# Nanobody mutants against ribosomal protein L29

R16 is the residue to know on this target. It is a positively charged arginine on a helical face otherwise rich in greasy and aromatic side chains, and the starting binder reaches it from several points of one loop. The target is 50S ribosomal protein L29 from Desulforamulus, a component of the large ribosomal subunit. Every structure and outcome on this page is computed; nothing has been measured at the bench.

Target sequence: MSLTSEELREAMFRTRLEVFELMYQLRITTDPLERKSIKIRIKTLQRLHYWQIRQLQHLEEQECPLNK

The binder is a nanobody, numbered sequentially along the chain shown rather than by an antibody scheme.

Starting binder sequence: QVQLVESGGGVVQTGDSLMLSCTVSGHTSSINFVGWFRQTPRKQREFVAAIIWGSGKPIYGNSVKGRFTVSRDNAKNMVYLRMNSLKPEDTAVYFCAVDTSTDIYSDPLSGINYWGQGTQVTVSS

Modelled complex:
Amino acid sequence: MSLTSEELREAMFRTRLEVFELMYQLRITTDPLERKSIKIRIKTLQRLHYWQIRQLQHLEEQECPLNK
Amino acid sequence: QVQLVESGGGVVQTGDSLMLSCTVSGHTSSINFVGWFRQTPRKQREFVAAIIWGSGKPIYGNSVKGRFTVSRDNAKNMVYLRMNSLKPEDTAVYFCAVDTSTDIYSDPLSGINYWGQGTQVTVSS
Repeated sequence: MSLTSEELREAMFRTRLEVFELMYQLRITTDPLERKSIKIRIKTLQRLHYWQIRQLQHLEEQECPLNK
Repeated sequence: QVQLVESGGGVVQTGDSLMLSCTVSGHTSSINFVGWFRQTPRKQREFVAAIIWGSGKPIYGNSVKGRFTVSRDNAKNMVYLRMNSLKPEDTAVYFCAVDTSTDIYSDPLSGINYWGQGTQVTVSS
């Protein structure tokens, strides 16, 4: 499936927002198991963000096919 | 460099509506999205709503979905937050913030770098 660069930029913003909200939840959460779950989700989203960066670079390279 | 000024805050009653404005100036060509966040004294800033700068597409936080509307005036570089059916838990300082086209490449833990000064909204029970 092909995403536009605008669609991917929105997805990346949503990823950054979810991490922002999870950091808030982590600050107010005291239960050790819940805190661990939040930290795991943050790490998962950081990995997703790295993947999204790679995909955005690919889309931008396709939009400029003469770029070597 | 982007500059943000919020306005429109005030004291209202439960069930009322209120509209906030954010004036965006400076290097606006770098803006990817403009967002609204809110904060009470004991909490970090919570996401409320955002608008994608290019398309005008809105994004809403779960706590305000269906009650708040974000919109943009392209000609004036202004973003609005219309808040309906206000509740006491909506009481907060409301900030507008900008995420630029380069910020989306930053580690998500780095947060958002461009913030206004905030405007107080108080909802009486």

Around target R16 lie F13, L17, F20, M23 and Y24, with E6 and E10 toward one end and Q46, H49, I53 and L56 on a neighboring stretch of helix. In the starting model, binder D99 forms a salt bridge with R16, while the backbones of D103, S106 and G111 hydrogen-bond to it. Binder framework residues F37, R45, F47 and W115 cover L17 and F20. CDR2 faces F13 and the acidic end, and the rest of CDR3 reaches toward Q46, H49 and I53.

Each mutant is built on the current lead, which at first is the starting binder. A mutant predicted to bind better takes over as the lead; otherwise its substitutions are dropped.

## 1. S101A and D103N

Both substitutions are in CDR3. In the starting binder, S101 only grazes target R9, and D103 hydrogen-bonds to R16 through its backbone. The affinity conferred by S101A with D103N is predicted to equal, roughly, that of the current lead, which stays in place. A101 has no lasting target contact and N103 merely brushes R16. Probably little changes because neither original side chain is strongly engaged.

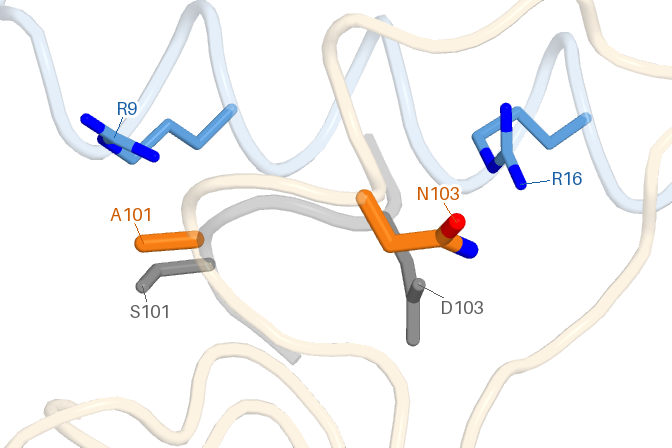
Close-up of S101A and D103N, with the old side chains gray, the new ones orange and target residues R9 and R16 blue. Throughout, dashed lines are the polar contacts of just the one model drawn; only those that persist from model to model count as bonds in the text.

## 2. L109I

L109, in CDR3, lies against M23 and Q46 of the target. Note re L109I: it is predicted to leave affinity for the target about as is, so the lead is unchanged. I109 rests on the same two residues, although backbone hydrogen bonds from S106 to H49 and from G111 to R16 disappear. Isoleucine matches leucine in size and greasiness, which likely explains the small effect.

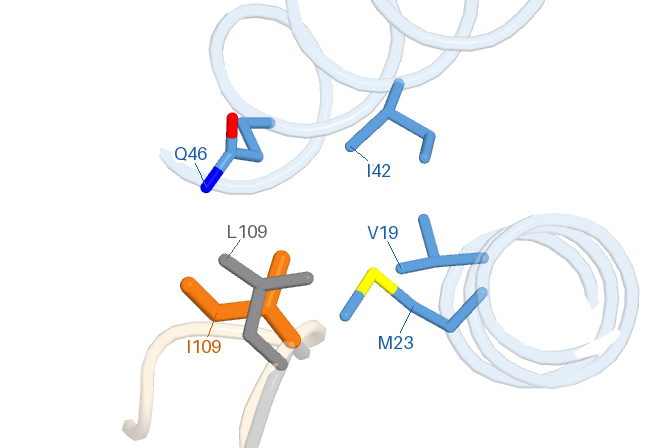
Close-up of L109I, with target residues V19, M23, I42 and Q46.

## 3. S106L

S106, also in CDR3, offers its backbone to R16 and H49 of the target. When S106L is introduced, the modelled complex is essentially no different in strength, and the lead stays. L106 keeps both backbone hydrogen bonds. Since those bonds do not depend on the side chain, a swap from small and polar to large and greasy plausibly matters little here.

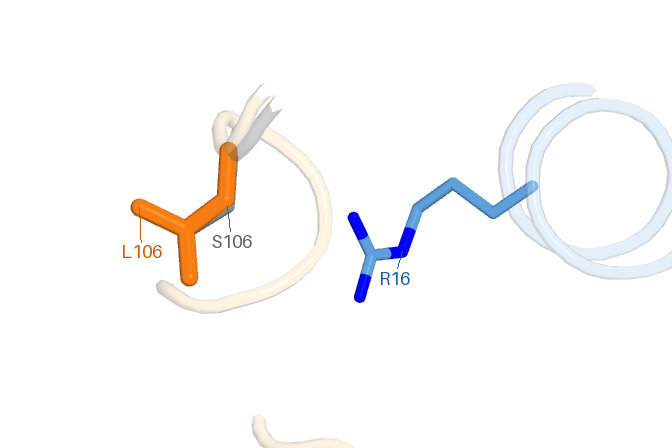
Close-up of S106L, with target residue R16.

## 4. G54N

G54 sits in CDR2 and has no steady contact with the target. G54N is predicted to render the binder neither more nor less potent, to a close approximation, and is not carried forward. N54 now lies against E6, but neighboring S55 loses its hydrogen bond to that same residue. One polar contact seems to replace another.

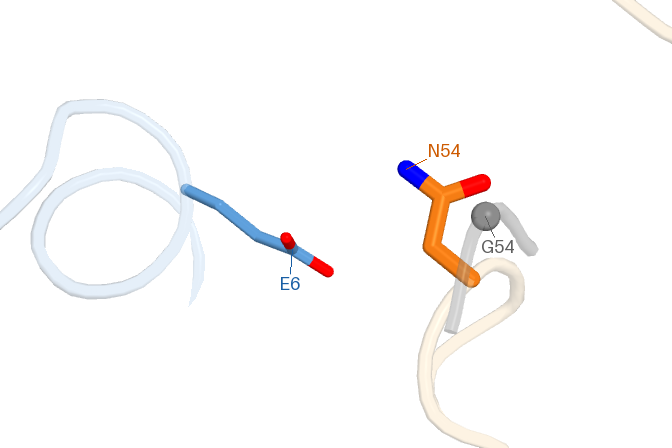
Close-up of G54N, with target residue E6.

## 5. L109A

This mutant returns to L109, which touches target M23 and Q46, and cuts the side chain down to a methyl group. With L109A in place, the binder appears, by prediction, to match the current lead closely, and the lead remains. A109 still meets M23 but no longer Q46. I112 of the binder picks up F20, which may offset some of the lost bulk.

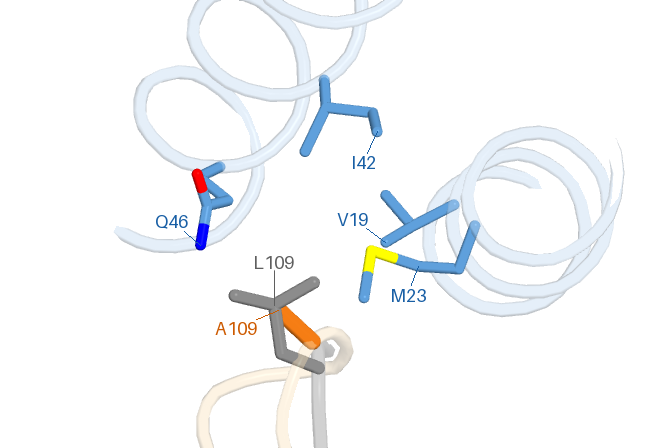
Close-up of L109A, with target residues V19, M23, I42 and Q46.

## 6. K57M

K57, in CDR2, pairs its positive charge with the negative charge of target E10 in a salt bridge. The predicted affinity conferred by K57M trails that of the current lead, so K57 is retained. The mutant's binding pose is too uncertain for its contacts to be read. Still, methionine has no charge to offer E10, possibly part of the predicted loss.

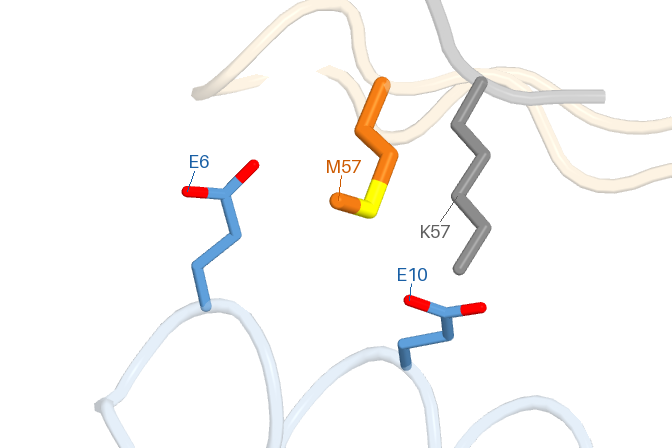
Close-up of K57M, with target residues E6 and E10.

## 7. G54I

G54 comes up again, this time exchanged for a bulky, greasy residue; the glycine itself makes no steady target contact. Note re G54I: it is predicted to leave affinity for the target about as is, and the lead does not change. I54 finds no steady partner either, which fits the absence of any clear predicted effect.

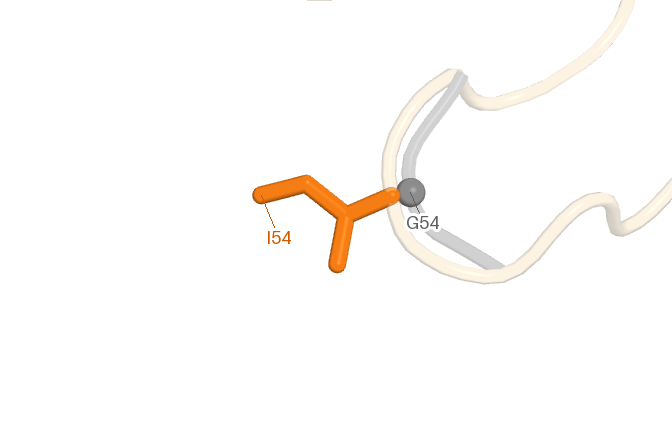
Close-up of G54I, where no target residue is close enough to be drawn.

## 8. I104Y

I104, in CDR3, rests on R9 and M12 of the target and hydrogen-bonds to H49 through its backbone. When I104Y is introduced, the complex is predicted to be no different in strength, or nearly so, and I104 stays in the lead. Y104 loses all three of those contacts and only skims I53. Binder contacts to L17, F20 and E6 also drop out elsewhere. Losses on this scale would lead one to expect a lower predicted affinity, so the contacts do not explain this result.

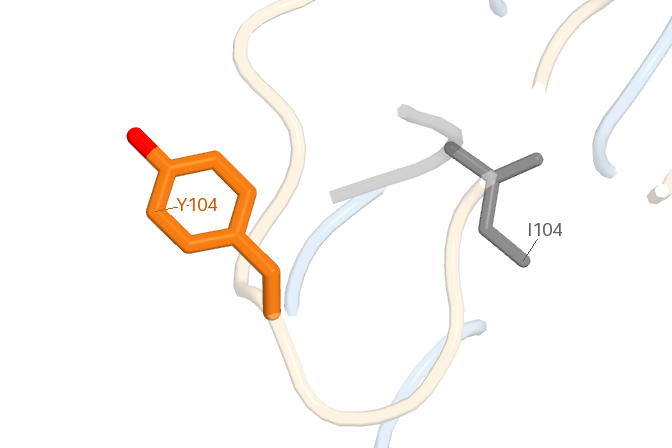
Close-up of I104Y, with the old binder laid onto the new pose and no target residue close enough to be drawn.

## 9. S55R and S106L

S55, in CDR2, hydrogen-bonds to target E6; S106 uses its backbone to hold R16 and H49. The pair S55R and S106L is predicted to render the binder neither more nor less potent, within a narrow margin, and neither is carried forward. R55 forms a salt bridge with E6, as opposite charges allow, and L106 preserves both backbone bonds. D107 of the binder also gains a hydrogen bond to Y50. Why these additions bring no predicted benefit is not clear from the contacts.

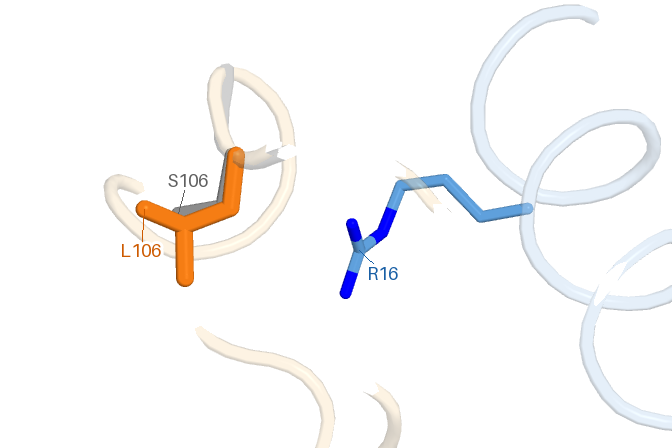
Close-up of S106L, with target residue R16.

## 10. Y105K and D107V

Both residues belong to CDR3. Y105 lies against target I53 and L56 and hydrogen-bonds to E60, while D107 hydrogen-bonds to Q46. With Y105K and D107V in place, the binder appears, by prediction, to underperform the current lead, which is kept. No reliable pose emerges for the mutant, so its new contacts are unknown. Lysine gives up tyrosine's aromatic ring and valine cannot make aspartate's side-chain hydrogen bonds; either change could contribute, and the pair cannot be separated.

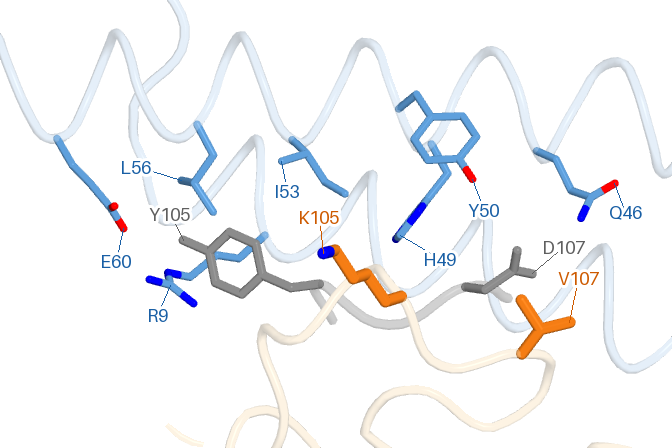
Close-up of Y105K and D107V, with the mutant laid onto the earlier pose and target residues R9, Q46, H49, Y50, I53, L56 and E60.

## 11. I59T

I59, at the end of CDR2, covers F13 and R14 of the target. The predicted affinity conferred by I59T equals, or nearly equals, that of the current lead, and I59 remains. T59 is smaller and more polar; it still touches F13 but lets go of R14. Binder I52 now reaches F13 as well, which may compensate.

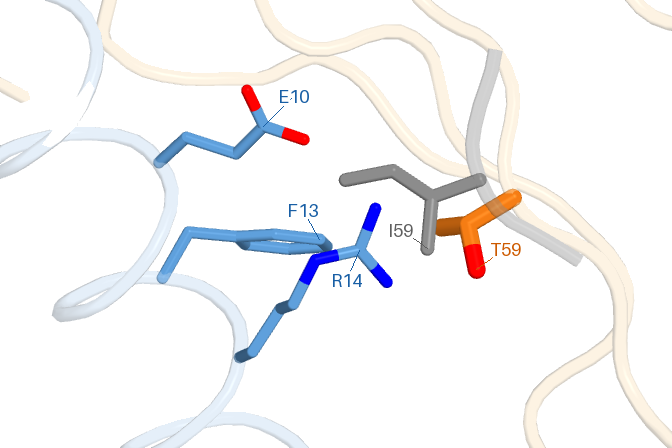
Close-up of I59T, with target residues E10, F13 and R14.

## 12. Y105P

Y105, in CDR3, is substituted alone here. In the lead it packs against target I53 and L56 and hydrogen-bonds to E60. Note re Y105P: it is predicted to improve affinity for the target by a large margin, and this mutant becomes the current lead. P105 gives up all three tyrosine contacts and hydrogen-bonds to H49 through its backbone. Elsewhere, N32 gains F13, F33 gains L17, and the Q44 side chain bonds to the backbone of M23. Proline's restricted backbone may hold the loop in a favorable shape, though the contacts alone do not prove it.

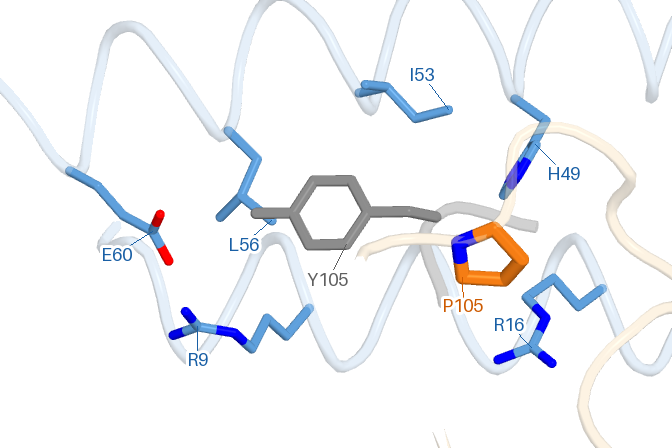
Close-up of Y105P, with target residues R9, R16, H49, I53, L56 and E60.

## 13. D99G

In the new lead, CDR3 residue D99 forms a salt bridge with target R16. When D99G is introduced, the complex is predicted to be far weaker, so D99 is kept. G99 has no steady target contact. A backbone hydrogen bond from G111 to R16 appears, but it evidently does not make up the difference. The probable reason is the loss of the negative charge that pairs with R16.

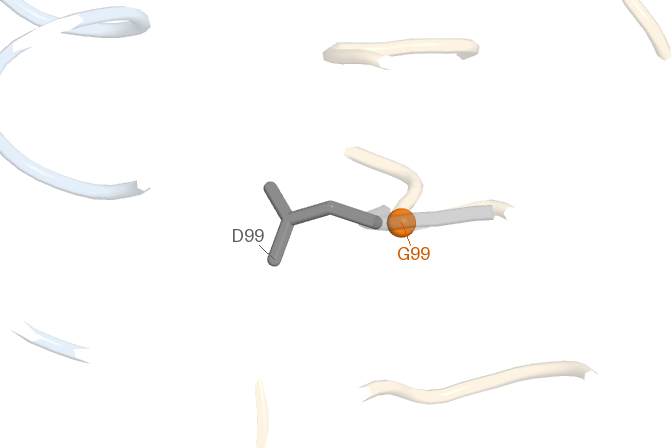
Close-up of D99G, with the old binder laid onto the new pose and no target residue close enough to be drawn.

## 14. P58Y and P108L

P58, in CDR2, barely meets target R14. P108, in CDR3, rests on R16, V19, Q46 and H49 and hydrogen-bonds to R16 through its backbone. Together, P58Y and P108L are predicted to render the binder much less potent, and the lead is unchanged. Y58 has no steady contact, and L108 keeps only R16. The shrunken contact set around position 108 is a plausible cause, but the mutant does not isolate it from P58Y.

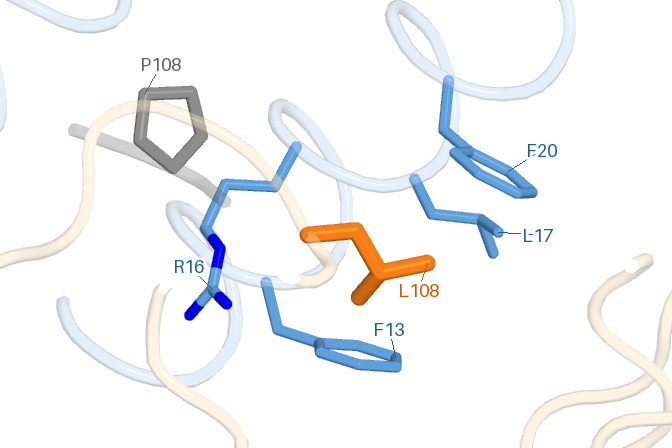
Close-up of P108L, with the old binder laid onto the new pose and target residues F13, R16, L17 and F20.

## 15. K57S and L109F

In the lead, K57 still forms its salt bridge with target E10, and L109 packs among V19, F20 and M23. With K57S and L109F in place, the binder appears, by prediction, to outbind the current lead, and the mutant replaces it. S57 only grazes E10 and R14. F109 touches V19, M23, I42 and Q46. The larger aromatic ring may fill this greasy pocket better, but the two substitutions arrive together and their shares are unknown.

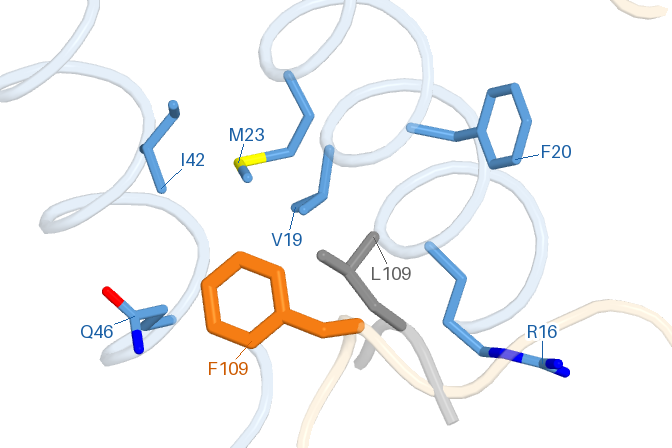
Close-up of L109F, with target residues R16, V19, F20, M23, I42 and Q46.

## 16. S110D

S110, next to the new F109 in CDR3, makes only a passing contact with target R16. The predicted affinity conferred by S110D trails that of the current lead by a wide margin, so S110 stays. D110 brushes R16 no more firmly than serine did, even though its charge is opposite to the arginine's. Contacts from I52 to F13 and from the P58 backbone to R14 are lost, but these do not clearly account for so large a drop.

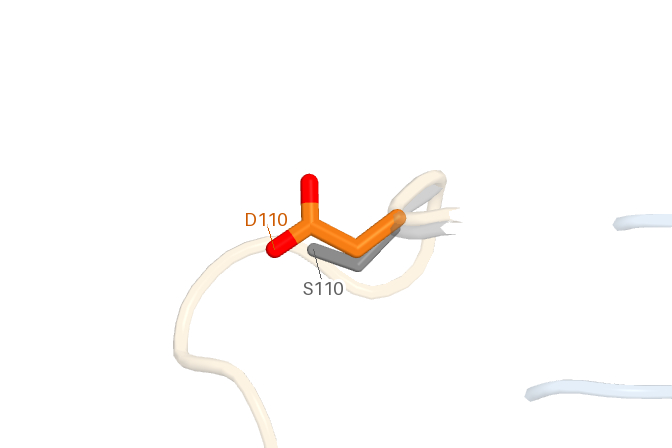
Close-up of S110D, where no target residue is close enough to be drawn.

## 17. I104V and P105A

I104 packs on target M12, and P105 lies against R16 while its backbone hydrogen-bonds to H49. Note re I104V with P105A: the pair is predicted to weaken affinity for the target severely, and neither is kept. V104 still covers M12 and adds F13, whereas A105 shifts to I53 and loses both of proline's contacts. Alanine also lacks proline's backbone restriction, a possible cause, though the pairing leaves the blame shared.

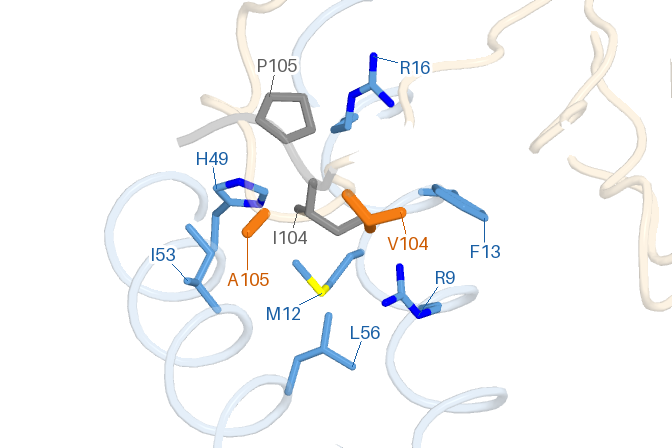
Close-up of I104V and P105A, with target residues R9, M12, F13, R16, H49, I53 and L56.

## The overall best

The best design is the starting binder with K57S, Y105P and L109F. It is predicted to bind far better than the start, and its modelled interface carries moderate confidence.

Final binder sequence: QVQLVESGGGVVQTGDSLMLSCTVSGHTSSINFVGWFRQTPRKQREFVAAIIWGSGSPIYGNSVKGRFTVSRDNAKNMVYLRMNSLKPEDTAVYFCAVDTSTDIPSDPFSGINYWGQGTQVTVSS

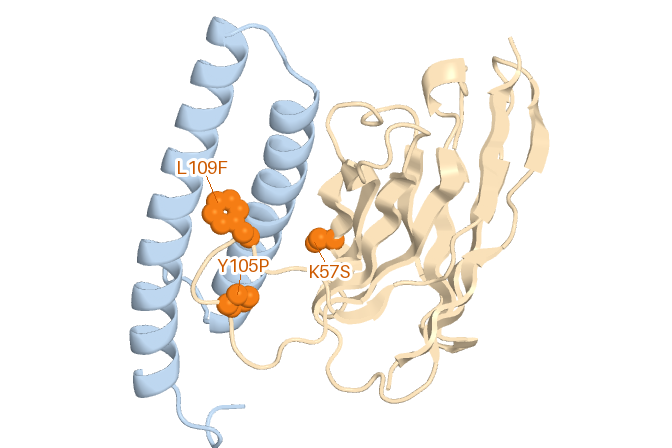
The whole final complex, with the target pale blue, the binder pale orange and the side chains that differ from the start shown as orange spheres.

## What this target wants from a binder

The predictions favor a CDR3 that brings a negative charge to R16 and greasy bulk to the neighboring helix surface. Position 99 is the clearest case for charge: aspartate pairs with R16, and glycine carries a large predicted cost. More acid nearby is not automatically useful, since the predictions strongly disfavor aspartate at 110.

Position 105 favors proline. It is predicted to far surpass tyrosine when changed alone, while lysine and alanine fare poorly in pairs that leave their own effects uncertain. Proline at 108 also looks worth keeping, though its replacement by leucine is tested only alongside P58Y.

Position 109 suits a greasy side chain facing V19, M23, I42 and Q46. Leucine, isoleucine and alanine are predicted to be nearly equivalent in the starting binder; phenylalanine belongs to the best design but arrives with K57S. At 57, lysine can pair with E10 and methionine is disfavored, yet serine is acceptable alongside F109, so the salt bridge does not look indispensable.

Other positions are more forgiving in the starting binder: 54 takes asparagine or isoleucine, 59 takes threonine, and 106 takes leucine, probably because its contacts come from the backbone. Position 104 tolerates tyrosine there too. The framework aromatics F37 and F47, with F33 from CDR1, cover L17, F20 and F13 in the final model; no mutant tests them, so preserving them is a cautious choice rather than a demonstrated need.